The binder covered a largely hydrophobic surface of immunity protein 8 from a Pasteurellaceae polymorphic toxin system, where an exposed strand edge lay between helices and ran into an acidic loop.

Target sequence: MLIFAELKRIDFNGYILNKDEAQIAILNSSYFISLCLSIGEKGKEGADFFNVDIFNTGWVREKKMVFGGNSFIFDDFDDFDDIEKYIKEFIGSIYGDSWSDVLIKLRRYFLWEYEDYQCID

Starting minibinder, 67 residues: MKKFRNVKVTNIKGEEFEAEIIEKDGLQLARFTDFKGNVYTVPIVQSTVYFMKKKGTQYTIDAEEIN

Backbone model:
């Protein structure tokens, strides 16, 4: 039986502190929002924590620099609920034979809270 | 700054779009045209970029990083 990833919760972990501020920010020609994603197995309690930054093309043009596990550009959105929906659906399409398989896939897109633990082994 | 080559653009159906890399103001951008004639210009910020515009516009931009 396949295990599917599920977005459990979104928190804000940058200078944009909540959804109301995010809603205002996305209307700007240049915005950047840092998110913490709680992602776990569909149908079970519990989650791992992941970081992702979202921004528009205007922000990239202004700063000329992006690094890390940031690869999601959202342009011309006027409702943050639509951005949340895209992220939820993207995560929900990720599956595997075990949570370890799903984690490997998730780590391609998002910065996992325990990213450095693999280097110990 | 990272440099890229061999850009490939796909939509959610897996359809491929011809794309070119243009350089402007120190950025490399993928330029491609959809089936309706709309032109997109998207910064290649890393090897894989997920580009979303309001409602139904989703493209994956893949490029090879040059050391």
């Amino acid at each position: 039986m396949l295990i599917f990833a599920e977005l459990k919760r979104i928190d804000f972990n940058g200078y944009i502190l909540n959804k109301d501020e995010a809603q205002i920010a996305i209307l700007n020609s240049s915005y950047f929002i840092s998110l913490c994603l709680s992602i776990g197995e569909k149908g079970k309690e519990g989650a791992d924590f992941f970081n992702v930054d979202i921004f528009n093309t205007g922000w990239v043009r202004e700063k000329k620099m992006v690094f890390g596990g940031n690869s999601f550009i959202f342009d011309d959105f006027d409702d943050f609920d639509d951005i949340e929906k895209y992220i939820k659906e993207f995560i929900g399409s990720i599956y595997g034979d075990s949570w370890s398989d799903v984690l490997i896939k998730l780590r391609r897109y998002f910065l996992w809270e325990y990213e450095d633990y693999q280097c110990i082994d | 700054m990272k440099k890229f080559r061999n850009v490939k653009v796909t939509n959610i159906k897996g359809e491929e779009f011809e794309a070119e890399i243009i350089e402007k103001d120190g950025l490399q951008l993928a330029r491609f045209t959809d089936f309706k004639g709309n032109v997109y210009t998207v910064p290649i910020v890393q090897s894989t970029v997920y580009f979303m515009k309001k409602k139904g516009t989703q493209y994956t931009i893949d490029a090879e990083e040059i050391n």

All structures were computed rather than measured, and every binding outcome is a prediction drawn from a modelled interface.

Initially, Tyr50 and Met52 in the binder's fifth strand formed backbone hydrogen bonds along target Ser71, Ile73 and Asp75, while their side chains met a patch of aromatic residues. Binder Leu27, Pro43 and Val45 gathered around target Val60, and binder Lys53 and Lys54 formed salt bridges with target Asp76 and Asp78, respectively.

## Trial 1: K8R, Y50R, K53S

Binder Lys8, in the first strand, had no lasting target contact; Tyr50 lay against target Phe72, Phe90 and Tyr109; and Lys53 paired with target Asp76. Substituting all three produced a large predicted gain, and this design became the current lead.

Arg50 retained Phe72 and Tyr109 and hydrogen-bonded to the backbone of target Arg108, whereas Ser53 made only glancing contacts and Arg8 no steady ones. Binder Ile12 and Met52 also reached Phe90. Arginine may suit this site by laying its stem on aromatic rings and offering its tip to a carbonyl, although its contribution was not isolated here.

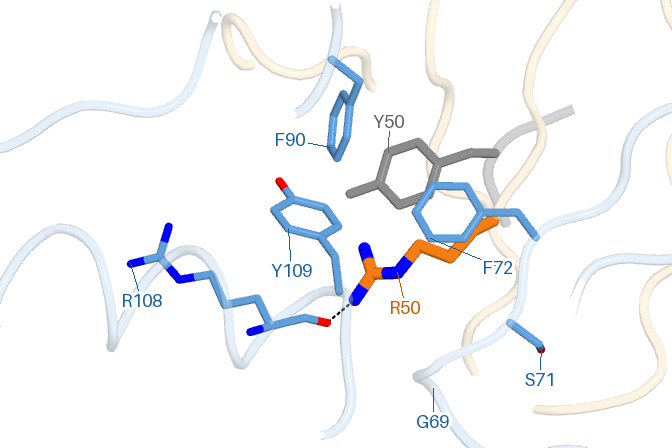
Y50R is shown with the old side chain in gray, the new in orange, and target residues, including Phe72, Arg108 and Tyr109, in blue. Here and below, any dashes link polar atoms that lie close in one sampled model; only those that persist from model to model count as bonds in the text.

## Trial 2: Q58L

Gln58, in the binder's sixth strand, rested against target Phe72 and Phe90. With leucine, predicted binding was reduced, and the current lead stood. Leu58 kept both contacts and added target Tyr109, while binder Met52 lost Phe90. These contacts did not clearly explain the result.

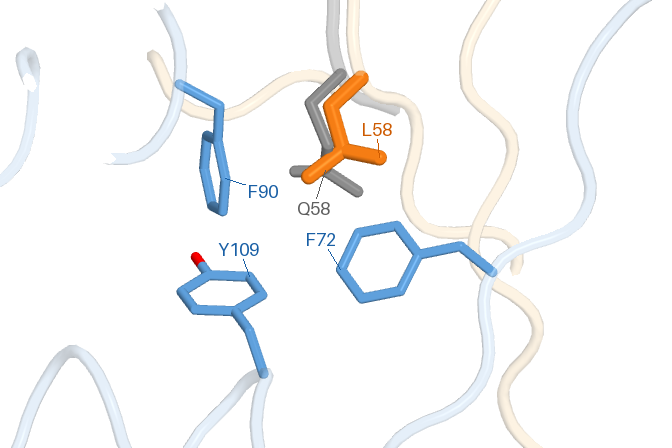
Q58L is shown beside target Phe72, Phe90 and Tyr109.

## Trial 3: Q58V

The same glutamine, against target Phe72 and Phe90, was changed to valine. This substitution was expected to enhance affinity and joined the current lead.

Val58 touched both rings, and binder Met52 exchanged target Phe90 for Phe77. Since leucine was also hydrophobic, the benefit probably came from valine's compact shape or its preference for strands.

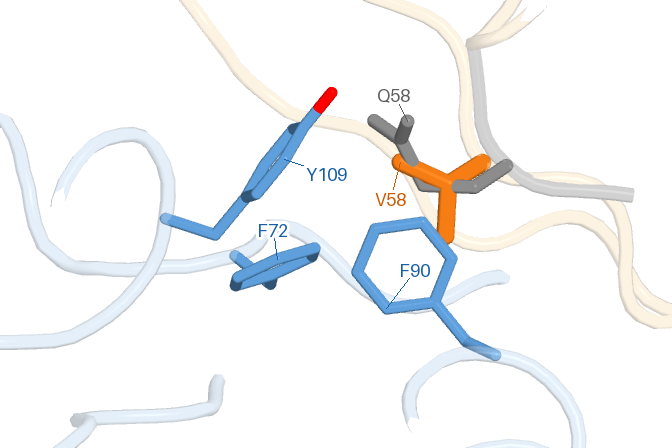
Q58V is shown beside target Phe72, Phe90 and Tyr109.

## Trial 4: M52Y, S53R, K54H

Binder Met52 paired with the target strand and contacted Phe74, Phe77 and Tyr86. Its neighbour Ser53 grazed target Asp75 and Phe77, and Lys54 hydrogen-bonded to target Asp75 and Asp76. The substitutions caused a large predicted loss and were dropped.

The variant could not be placed reliably on the target. Bulkier residues may have crowded the end of the strand, but none could be blamed individually.

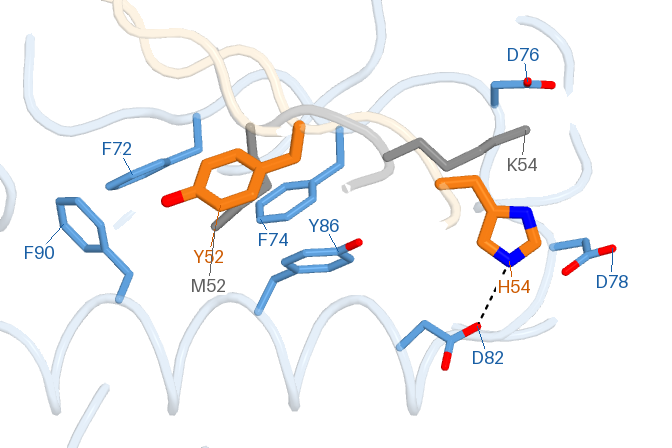
M52Y and K54H are shown with target residues including Phe74, Asp76 and Tyr86.

## Trial 5: Q46E

Gln46, in a binder loop, touched target Phe67 and hydrogen-bonded to its backbone. Predicted binding was sharply reduced with glutamate, so glutamine stayed.

Glu46 only brushed target Val66, and farther away binder Met52 lost its backbone bond to target Asp75. A negative charge was plausibly unwelcome beside a hydrophobic loop on an already acidic target.

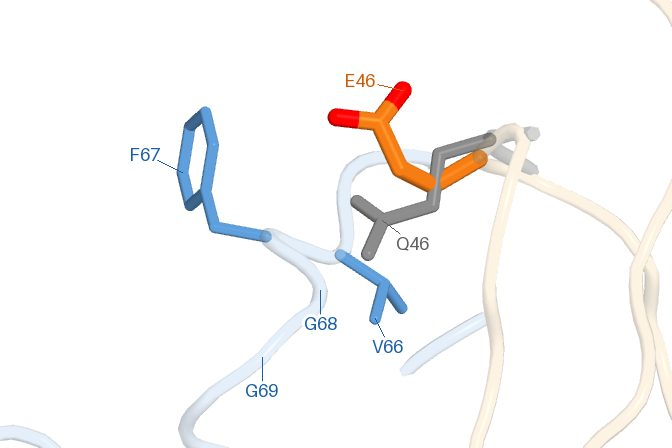
Q46E is shown near target Val66, Phe67, Gly68 and Gly69.

## Trial 6: D25S, V42R, T60S

Val42, in the binder's fourth strand, sat against target Ile73, while binder Asp25 and Thr60 lightly touched target Lys64 and Tyr109, respectively. The combination was expected to reduce affinity greatly and was not kept.

No dependable bound arrangement emerged. Forcing a long, charged arginine against Ile73 was a plausible cause, though it was never tested alone.

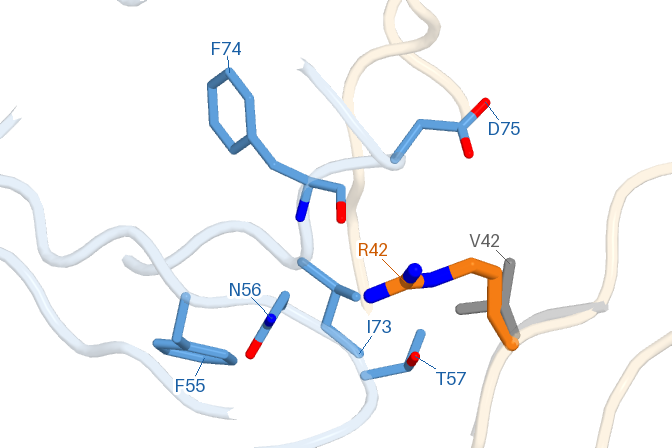
V42R is laid onto the earlier design's pose, near target Thr57, Ile73 and Asp75.

## Trial 7: M1Q, P43N, R50M

Binder Met1 touched target Lys64, Pro43 lay on the target helix at Thr57 and Val60, and Arg50 bonded to the target's Arg108 backbone. A large predicted loss followed their substitution, leaving the current lead in place.

Gln1 made no steady contact, Asn43 kept only Val60, and Met50 still met target Phe72 and Tyr109 but lacked the Arg108 bond. Any of these losses could have contributed.

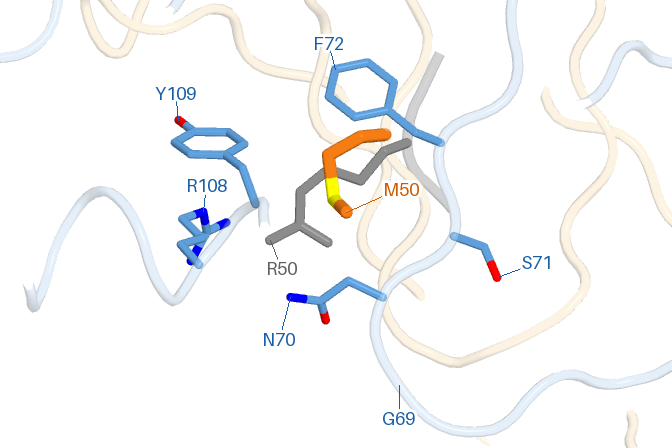
R50M is shown with target residues including Phe72, Arg108 and Tyr109.

## Trial 8: M52I

Binder Met52 reached among target Phe74, Phe77 and Tyr86. Isoleucine brought a large predicted loss and was set aside.

Ile52 preserved the backbone pairing and Phe74, but touched target Phe72 in place of Phe77 and Tyr86, while binder Val58 lost Phe72. The shorter, branched side chain probably fitted this aromatic pocket less well than flexible methionine.

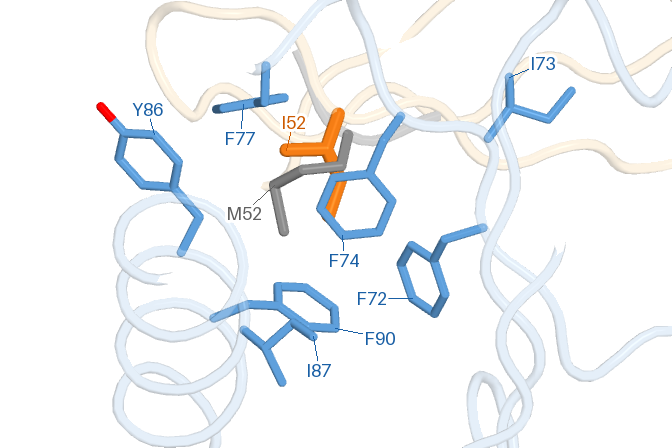
M52I is shown among target Phe72, Phe74, Phe77 and Tyr86.

## Trial 9: Q46S

Serine replaced binder Gln46, which had contacted target Phe67 and bonded to its backbone. Predicted binding was essentially unchanged, and the current lead was retained.

Ser46 had no persistent target contact, so the glutamine's interactions appeared dispensable. This suggested that glutamate's earlier penalty arose from its charge more than from the missing hydrogen bond.

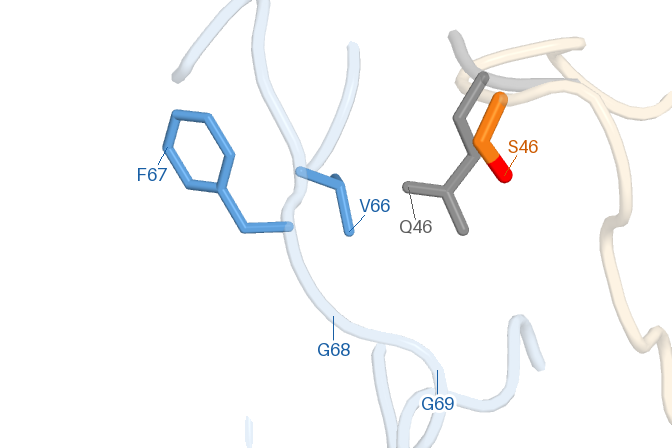
Q46S is shown near target Val66, Phe67, Gly68 and Gly69.

## Trial 10: K54M

Lys54, in the loop after the binder's fifth strand, bonded to target Asp75 and the backbone of Asp76. Methionine was expected to reduce affinity and was not adopted.

Met54 kept the Asp75 bond and touched target Asp76 and Phe77, but lacked the Asp76 bond. Because that bond had also vanished with Q46S at no evident cost, removing a positive charge beside the acidic loop was the likelier explanation.

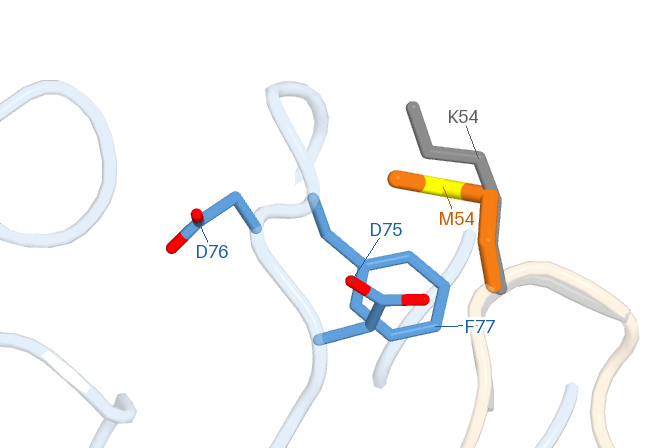
K54M is shown beside target Asp75, Asp76 and Phe77.

## Trial 11: R50Y, V58L, I66V

Binder Arg50 engaged target Phe72, Arg108 and Tyr109, Val58 met target Phe72 and Phe90, and Ile66, near the binder's end, had no steady contact. Predicted binding was greatly reduced, and none of the substitutions was kept.

Tyr50 and Leu58 preserved those contacts, including the Arg108 bond, and Val66 remained uninvolved. However, binder Phe51 and Met52 lost target Asp75, suggesting that the altered shapes disturbed the strand pairing.

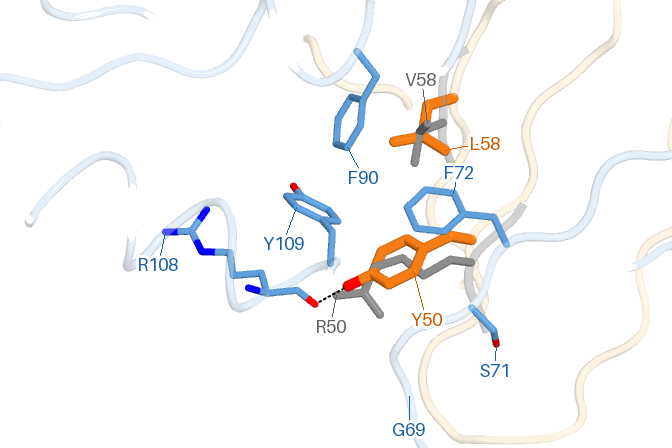
R50Y and V58L are shown near target Phe72, Phe90, Arg108 and Tyr109.

## Trial 12: R50F, S53K, D62E

Binder Arg50 bonded to target Arg108, Ser53 skimmed target Asp75 and Phe77, and Asp62, in the sixth strand, had no regular partner. Their replacement gave a large predicted loss and was discarded.

The modelled complex was too uncertain for contacts to be assigned. Phenylalanine's side chain cannot donate a hydrogen bond, which may have mattered, but its effect was not separated from the others.

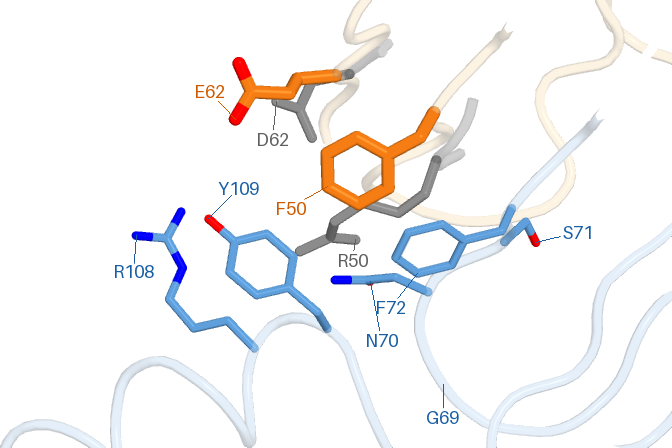
R50F and D62E are shown with target residues including Phe72, Arg108 and Tyr109.

## Trial 13: I12Y, R50Y, M52A

All three binder residues touched the target's aromatic patch: loop residue Ile12 at Phe90, Arg50 at Phe72 and Tyr109, and Met52 at Phe74, Phe77 and Tyr86. The set was expected to reduce affinity substantially, so the current lead remained.

The binder found no convincing placement. Alanine would leave the methionine pocket largely empty, although either tyrosine could have added to the loss.

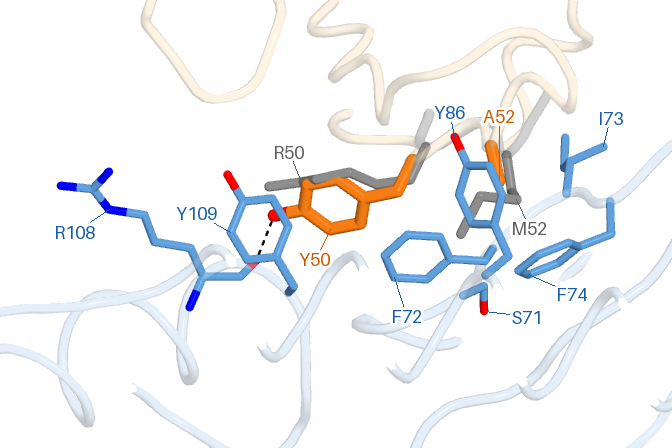
R50Y and M52A are shown near target Phe72, Phe74, Tyr86 and Tyr109.

## Trial 14: F51Y

Phe51, in the binder's fifth strand, lay across target Ile73 and Asp75. Adding a hydroxyl led to a predicted loss, and phenylalanine was kept.

Tyr51 held both contacts and gained a hydrogen bond to Asp75, so contacts alone did not explain the outcome. The new bond may not have repaid the cost of stripping water from the two polar groups.

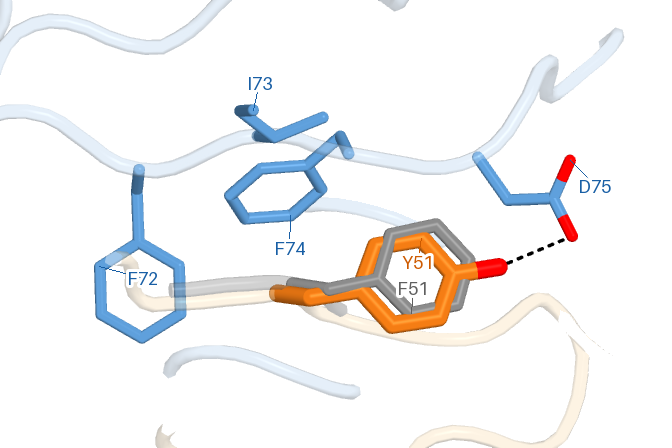
F51Y is shown beside target Phe72, Ile73, Phe74 and Asp75.

## Trial 15: M52W

Tryptophan replaced binder Met52, which had paired with target Ile73 and Asp75 and occupied the aromatic pocket. The predicted loss was large, and methionine stayed.

Trp52 reached target Phe72, Ile87 and Phe90 as well as Phe74 and Tyr86, but binder positions 51, 52 and 54 all lost their hold on Asp75. The bulky ring probably levered this end of the strand away.

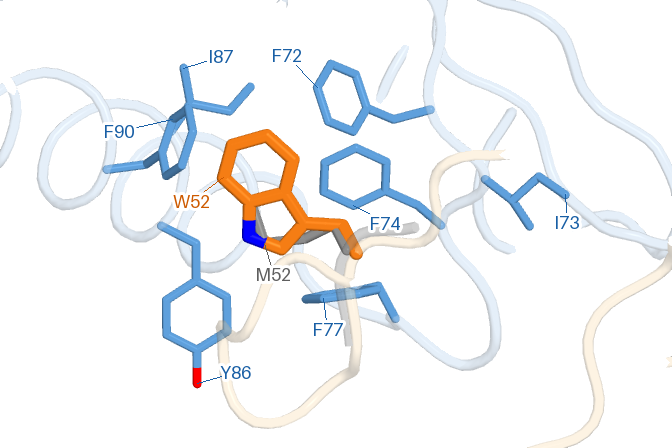
M52W is shown among target Phe72, Phe74, Tyr86, Ile87 and Phe90.

## Trial 16: R50V

Binder Arg50, lying along target Phe72 and Tyr109 and bonded to the Arg108 backbone, was changed to valine. Predicted binding was strongly reduced, and arginine was retained.

Val50 kept both aromatic contacts and the pairing with target Ile73, but lost the Arg108 bond. This single substitution suggested that arginine's length and charged tip supplied something hydrophobic contact alone could not.

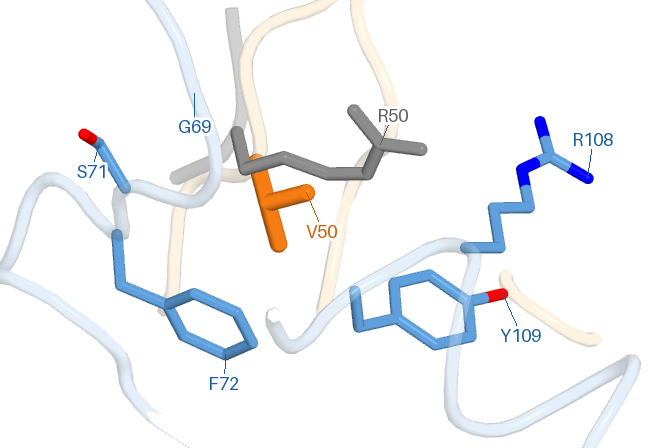
R50V is shown with target residues including Phe72, Arg108 and Tyr109.

## Trial 17: G56L

Gly56, in the binder's sixth strand, made marginal contact with target Tyr86. Leucine was expected to reduce affinity markedly and was not carried forward.

Leu56 pressed against target Tyr86 and Glu89, while binder Met52 lost target Phe77 and its backbone bond to Asp75. As with Trp52, added bulk seemed to gain local contact at the expense of strand pairing.

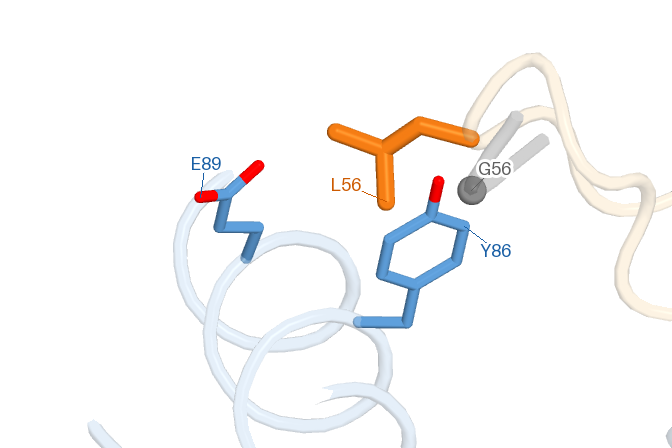
G56L is shown beside target Tyr86 and Glu89.

## Trial 18: L27I, Y40F, K54H

Leu27, in the binder's third strand, touched target Arg61; Tyr40, in the fourth, grazed target Asp75; and Lys54 bonded to the acidic loop. Together the substitutions gave a large predicted loss, and the current lead stood.

Ile27 kept Arg61, Phe40 had no steady contact, and His54 only skirted the loop and target Tyr86. Losing lysine's bonds and charge was a plausible cause, consistent with K54M but not isolated here.

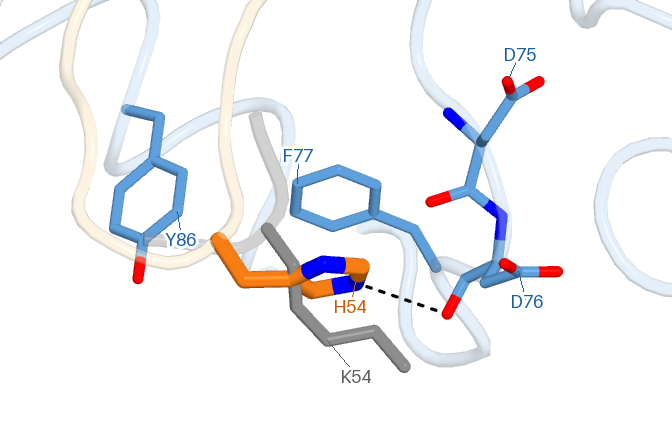
K54H is shown near target Asp75, Asp76, Phe77 and Tyr86.

## The resulting design

The best design overall came from trial 3. It carried K8R, Y50R, K53S and Q58V, and showed a large predicted gain over the start, with a confidently modelled interface.

Final sequence: MKKFRNVRVTNIKGEEFEAEIIEKDGLQLARFTDFKGNVYTVPIVQSTVRFMSKKGTVYTIDAEEIN

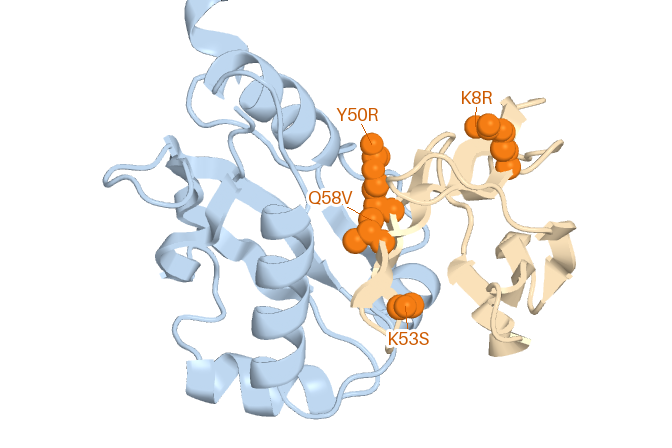
The whole final complex is shown with the target in pale blue, the binder in pale orange, and side chains that differ from the start as orange spheres.

The predictions favored a binder whose fifth strand stayed paired with the target backbone at Ile73 and Asp75. Along that strand they preferred arginine at position 50, spanning target Phe72 and Tyr109 to reach the Arg108 backbone; phenylalanine over tyrosine at 51; and flexible methionine in the aromatic pocket at 52. Nearby, they favored positively charged lysine at 54 beside the acidic loop, glycine over leucine at 56, and compact valine at 58 against target Phe72 and Phe90. Binder Ile12, Leu27, Val42 and Pro43 supplied surrounding hydrophobic contacts, though none was varied alone.

Binder position 46 accepted neutral glutamine or serine, but the predictions disfavored negative charge there, as they did a short hydrophobic residue at 50, branching at 52, and extra bulk at 52, 56 or 58. Additional contacts were a poor guide to predicted affinity, particularly when the backbone pairing at target Asp75 was lost in exchange.